Side-chain swaps in a minibinder against a DUF6455 protein

The target was the DUF6455 domain-containing protein from Rhodobacterales.

Target sequence: MSDRETLRRHAGLVDKMATTLGVDLQEVAIEGSLRFDEISDAVLRCAECPNPGHCEAFLARYPAASKAPEYCRNTELLSRLIP

Starting binder sequence: MSEKARKDAKKFIIDGAKTIAENADKYKDKEEKEARKEAAKLMVKLVIEKDKEGMDKVKKELKEEEDDYIKSLNLSDKQKKELKEILEEVLKNN

Co-folded model of the target and the binder:
Amino acid sequence: MSDRETLRRHAGLVDKMATTLGVDLQEVAIEGSLRFDEISDAVLRCAECPNPGHCEAFLARYPAASKAPEYCRNTELLSRLIP
Amino acid sequence: MSEKARKDAKKFIIDGAKTIAENADKYKDKEEKEARKEAAKLMVKLVIEKDKEGMDKVKKELKEEEDDYIKSLNLSDKQKKELKEILEEVLKNN
């Protein structure tokens, strides 16, 4: 799998996970609550995730959730952004 | 999209690309540098797809302003070249 294809998959997962937790990444970024480099960091951390298949299944099953799966490497960032 | 939201979106895109260009020499290797640039470009594309009409206007304004903005920055020629490459890739709607 190419690095670009992997990063595209995981950028989508970061966005979908944020949405599931009630975080609109576009709004928080534009409002200044989230920096551009923090978003790129989140994608890179997500690309190292050992459980992308489970993450995708979780997001497909749950349109909303109160917390990310235990293995999610972005739980700390997302917890800061959850309203 | 409000006028303020457009200004904030332009600032978000510029500041993010600037941060990557400024820190390019600090990344562990060229592989990390390229991965970070690609991750940032993909995230901007996701933002553009969510509000395409508003972001099309931001994109047009940034294209008109980017060369003058880059010239005004206190960056090396190498950093300015990288910043321009990142901005142009981010501003492509493909």

Nothing here was measured; every structure and outcome is a computed prediction.

The first trial, p.Leu42Phe in the binder's second helix, was level with the starting design by the score. Leucine had rested against target Arg8 and Ala11, whereas phenylalanine lay against target Leu7 and Arg8. The larger hydrophobic group apparently just exchanged partners, and it was not kept.

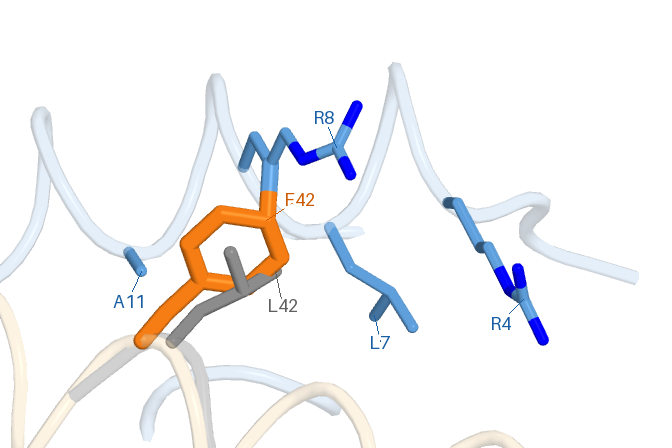
The p.Leu42Phe swap, with the old side chain in gray, the new one in orange, and target Arg4, Leu7, Arg8 and Ala11 in blue. In every panel, a dashed line is a polar contact in that particular model; only those that persist from model to model count as bonds in the text.

In the first helix, p.Phe12Val made no appreciable difference by the score. The ring had touched target Ala29, Phe36 and Ile39; valine reached target Ala29 and Ile30, and binder Ile20 parted from target Phe36. A smaller hydrophobic group seemed adequate on this nonpolar patch, but phenylalanine stayed.

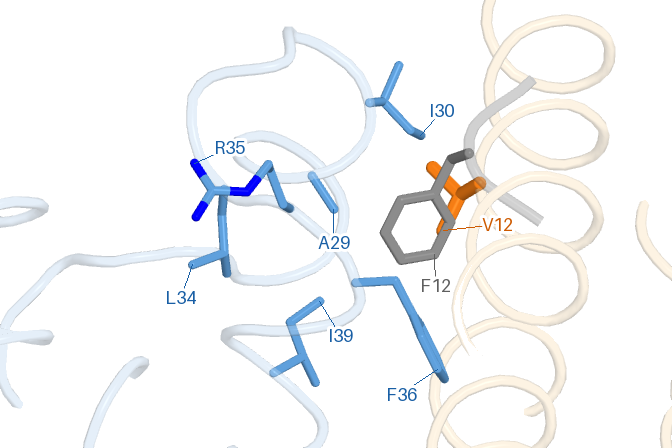
The p.Phe12Val swap beside target Ala29, Ile30, Phe36 and Ile39.

The pair p.Gly16Phe/p.Ala39Lys was inferior by the score and was dropped. Binder Gly16, in the first helix, had grazed target Phe36, while binder Ala39, in the second, had fitted against target Ser40 and Val43. The variant could not be placed reliably on the target. Crowding at these close approaches was a plausible cause, though neither swap was tested alone.

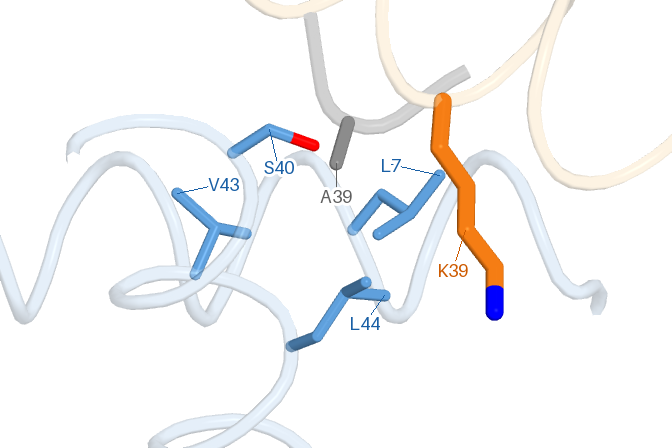
The p.Ala39Lys swap with target Leu7, Ser40, Val43 and Leu44.

With p.Ala9Val in the first helix, the design was about equal to the start by the score. Valine met target Ile30 just as alanine had. Its extra methyl groups found no new partner, and alanine was retained.

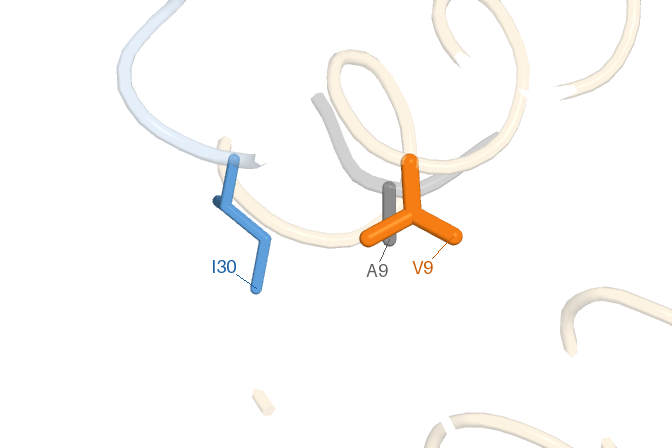
The p.Ala9Val swap next to target Ile30.

One helical turn earlier, p.Ala5Phe also left the design's standing by the score unchanged. Alanine had only brushed target Ile30, whereas the ring lay against target Gln26 and Ile30. Wider contact was evidently not enough in itself, and the swap was set aside.

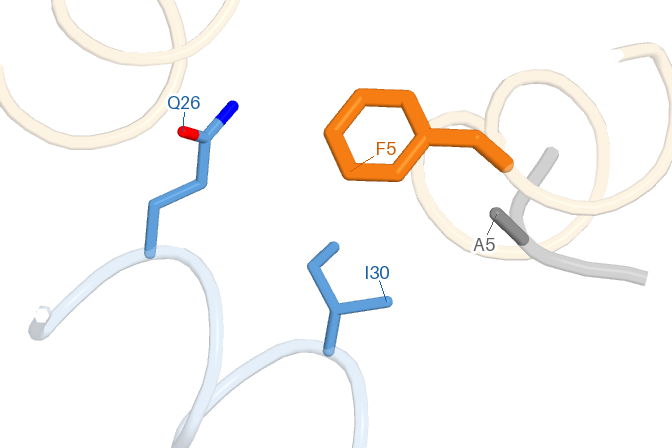
The p.Ala5Phe swap with target Gln26 and Ile30.

The second-helix swap p.Val44Lys proved inferior by the score. Valine had been in marginal contact with target Phe36, and no dependable arrangement of the complex emerged with lysine. A long, charged side chain may have suited this aromatic neighborhood poorly, or disturbed the binder's own packing. Valine remained.

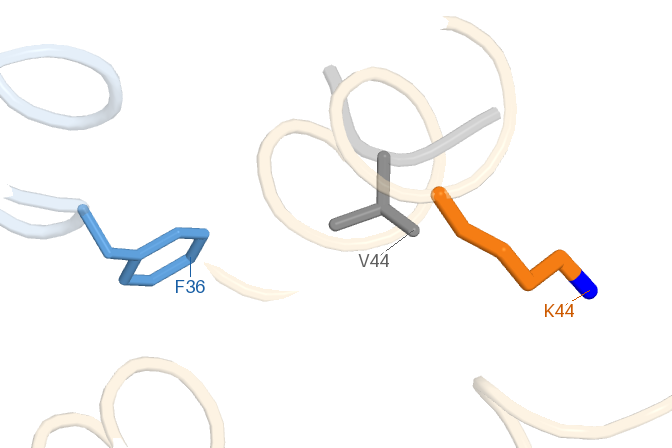
The p.Val44Lys swap near target Phe36.

In the same helix, p.Leu42Lys/p.Met43Gln roughly matched the start by the score. Lysine kept leucine's contact with target Ala11 but not with the positively charged target Arg8. Glutamine preserved methionine's contact with target Ile39, touched target Phe36 and hydrogen-bonded to target Gln26. Elsewhere, first-helix contacts were rearranged and binder Arg36 lost its hydrogen bond to target Ser40. Gains and losses may have cancelled, and neither swap was adopted.

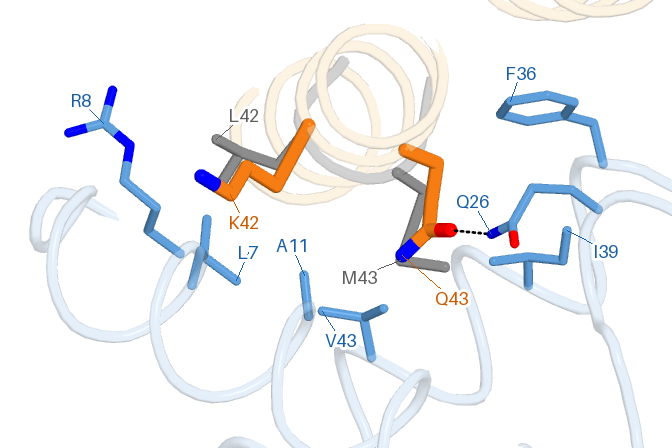
The p.Leu42Lys/p.Met43Gln swaps among target Arg8, Ala11, Gln26, Phe36 and Ile39.

The trial of p.Asp56Glu, in the third helix, was neutral by the score. Neither side chain made lasting contact with the target, so lengthening it while preserving its charge presumably had little to act on. The starting sequence was still the best design so far.

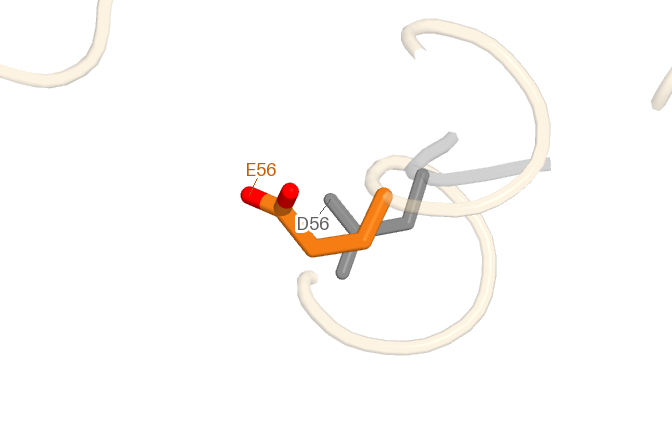
The p.Asp56Glu swap, with no target residue near enough to be drawn.

Combining p.Arg36Gly/p.Ala39Phe in the second helix gave a design inferior by the score, which was discarded. Binder Arg36 had formed a salt bridge with target Asp41, hydrogen-bonded to target Ser40 and leaned on target Leu44. Glycine could supply none of these side-chain interactions, and phenylalanine added bulk where alanine had met target Ser40 and Val43. The variant's placement was uncertain, and either swap could have been responsible.

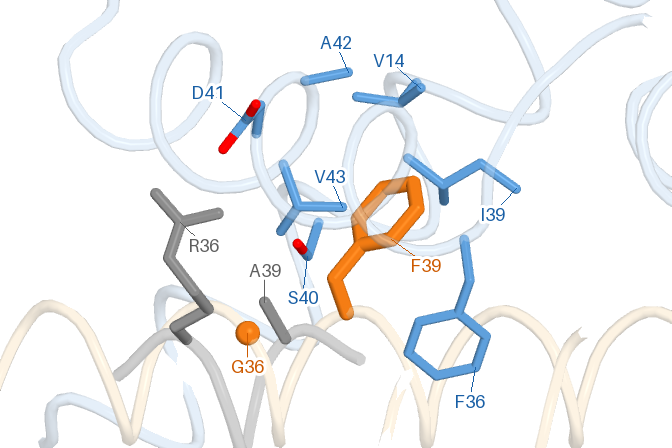
The p.Arg36Gly/p.Ala39Phe variant laid onto the earlier design's pose, with target Phe36, Ile39, Ser40, Asp41 and Val43.

By the score, p.Ala39Ser was on a par with the start. Serine stayed against target Ser40 and hydrogen-bonded to it, but gave up alanine's contact with target Val43, while binder Arg36 lost its own bond to target Ser40. The swap was not kept, although it suggested that small size mattered more here than strict hydrophobicity.

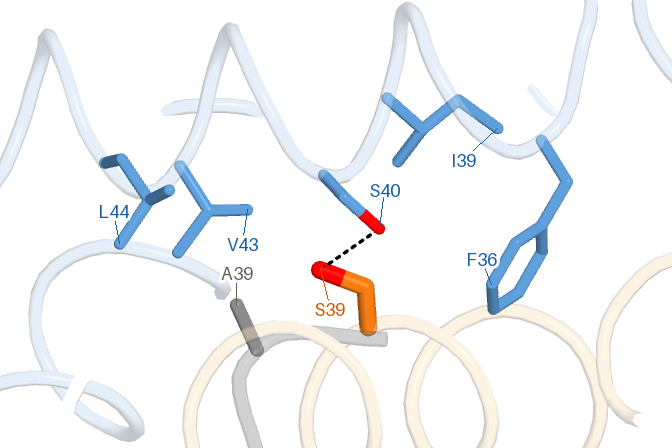
The p.Ala39Ser swap with target Ile39, Ser40, Val43 and Leu44.

The swap p.Lys45Met, in the second helix, was far superior by the score and gave a new best design so far. Lysine had made no lasting target contact, and methionine only skimmed target Arg4. The binder shifted, however: its Lys11 reached target Ile30, and its Phe12 gained target Gln26 and Ile30 while leaving target Ile39. Binder Ile20 left target Phe36, and binder Arg36 lost a hydrogen bond to target Ser40. Removing a positive charge near target Arg4 may have eased repulsion and allowed a better seating, but the contacts alone did not explain so large a gain.

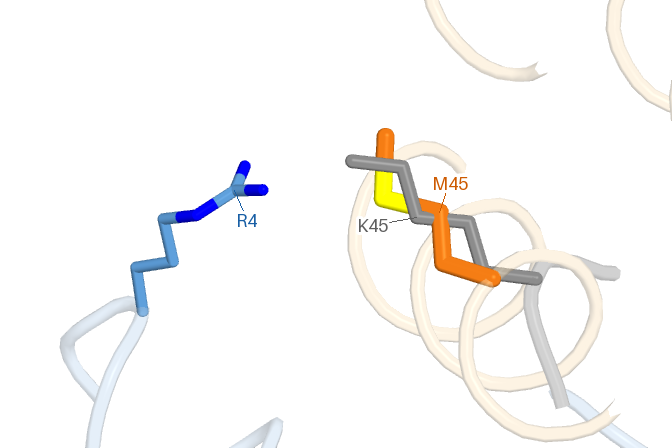
The p.Lys45Met swap beside target Arg4.

Made on the Met45 design, p.Val47Tyr brought no clear change by the score. Valine, in the second helix, had scarcely reached target Gln26, and tyrosine lay more fully against it. That closer fit seemed to add little by itself, so valine stayed.

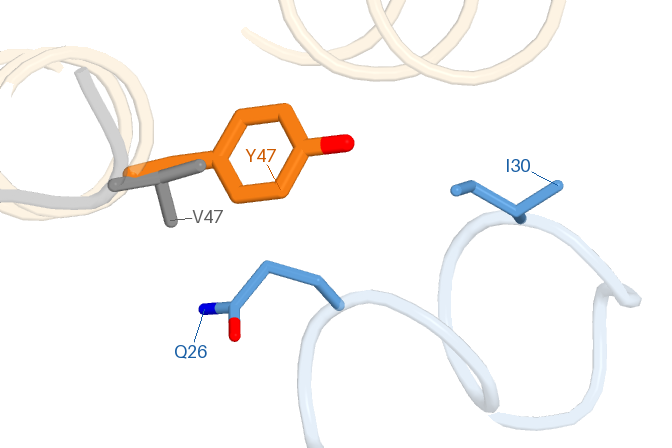
The p.Val47Tyr swap with target Gln26 and Ile30.

The second-helix swap p.Ala40Leu was far inferior to the best design so far by the score. Alanine had lightly touched target Phe36 and Ser40; leucine pressed against target Phe36, and the binder moved. Its Ile20 and Arg36 recovered their earlier contacts, but its Lys11, Phe12 and Asp15 separated from target Ile30, Gln26 and Phe36, respectively. The larger side chain probably wedged the binder out of its new seating, and it was rejected.

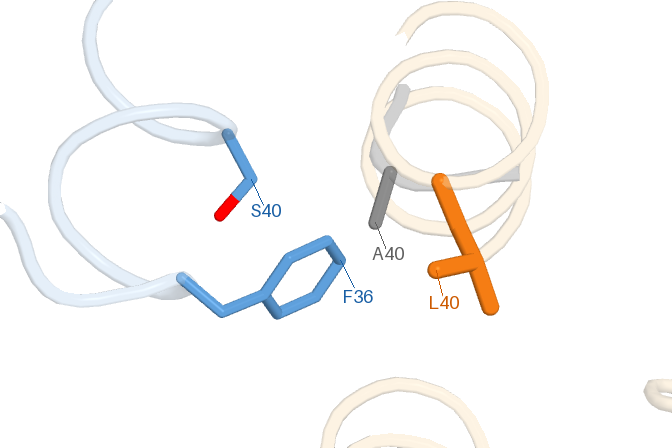
The p.Ala40Leu swap next to target Phe36 and Ser40.

The trial of p.Arg36Phe/p.Leu42Lys came out far inferior by the score and was not carried forward. In the best design so far, binder Arg36 made salt bridges with target Asp37 and Asp41 and hydrogen-bonded to the backbone of target Asp37, while binder Leu42 lay along target Arg4, Leu7 and Arg8. The variant yielded no trustworthy model of the complex. Phenylalanine removed the charge facing the acids, and lysine put a positive charge beside arginines. Since Lys42 had been tolerated alongside Gln43, losing arginine was the likelier cause, though that earlier trial used a different background.

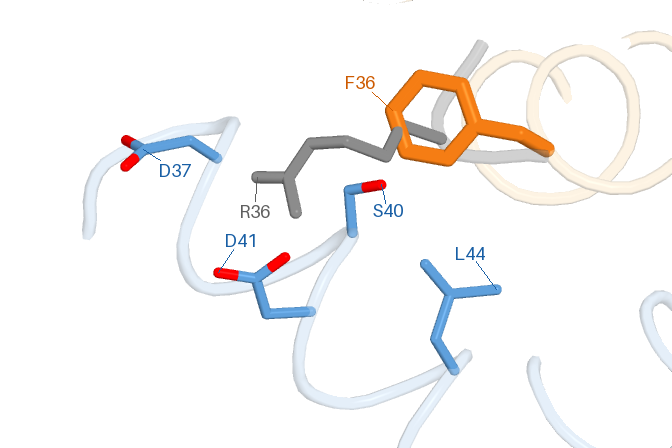
The p.Arg36Phe swap with target Asp37, Ser40, Asp41 and Leu44.

With p.Asp15Tyr/p.Val47Tyr, the design was superior by the score, and both swaps joined Met45 in the best design so far. Binder Asp15, in the first helix, had rested on target Phe36, a nonpolar partner for a carboxylate. Tyr15 spread over target Ala29, Arg35 and Phe36 and hydrogen-bonded to the backbone of that phenylalanine. Binder Tyr47 lay against target Gln26 and Asp15, hydrogen-bonding to the latter. Binder Phe12 also regained target Ile39, and binder Ala40 settled against target Phe36. Because Tyr47 alone had been neutral, the gain pointed to Tyr15, whose ring and hydroxyl could serve both nonpolar and polar partners, although it may have needed Tyr47 as well.

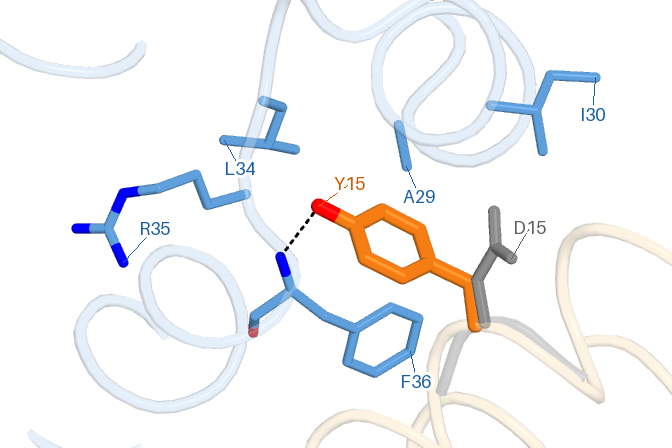
The p.Asp15Tyr swap among target Ala29, Ile30, Leu34, Arg35 and Phe36.

The second-helix pair p.Ala35Leu/p.Tyr47Ala was inferior to that design by the score and was not adopted. Binder Ala35 had sat against target Leu44, whereas leucine made only glancing contact with target Leu7 and Leu44. Binder Ala47 still touched target Gln26 but lost tyrosine's packing and hydrogen bond with target Asp15. Binder Leu42 left target Arg4, and binder Met43 exchanged target Val14 for Val43. A poorer fit at binder position 35, the missing tyrosine, or both could have accounted for the decline.

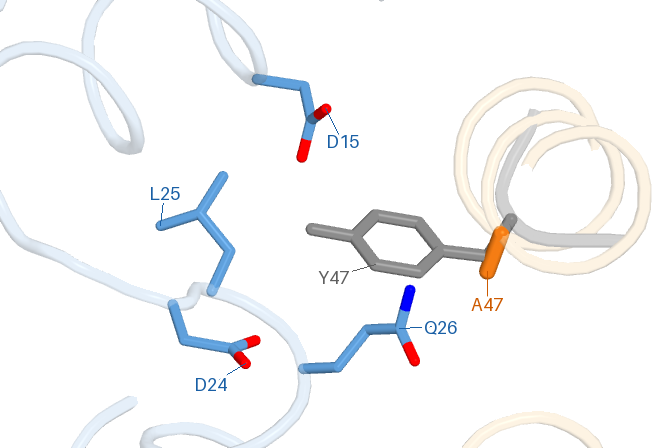
The p.Tyr47Ala swap with target Asp15, Asp24, Leu25 and Gln26.

The best design overall carried p.Asp15Tyr/p.Lys45Met/p.Val47Tyr. It was far superior to the start by the score, and its interface was predicted with confidence.

Final binder sequence: MSEKARKDAKKFIIYGAKTIAENADKYKDKEEKEARKEAAKLMVMLYIEKDKEGMDKVKKELKEEEDDYIKSLNLSDKQKKELKEILEEVLKNN

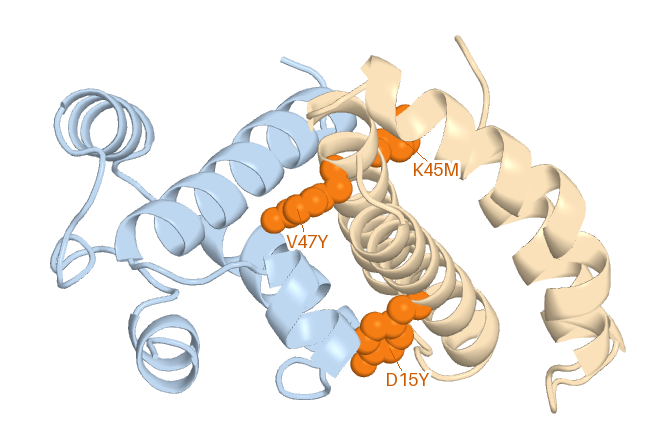
The whole final complex, with the target in pale blue, the binder in pale orange, and the side chains changed by p.Asp15Tyr/p.Lys45Met/p.Val47Tyr as orange spheres.

The predictions favored a binder that covered the target's hydrophobic patch and met the charges around it with suitable partners. In the binder's first helix, Phe12 and Tyr15 together covered target Ala29, Ile30, Phe36 and Ile39, although valine also served at position 12. In its second helix, positively charged Arg36 paired with target Asp37 and Asp41, Leu42 lay along target Arg4, Leu7 and Arg8, and Met43 met target Ala11, Val14 and Ile39, with positions 42 and 43 tolerating some variation. Binder Tyr47 and Lys50 offered target Asp15 a hydrogen bond and a salt bridge. The largest gain came from uncharged methionine in place of lysine at binder position 45, near target Arg4.

The predictions also favored keeping side chains modest where the proteins came close: alanine rather than leucine at binder position 40, valine rather than lysine at 44, and alanine or serine at 39. On the less certain evidence of paired swaps, they argued against bulk at binder positions 16, 35 and 39 and against removing binder Arg36.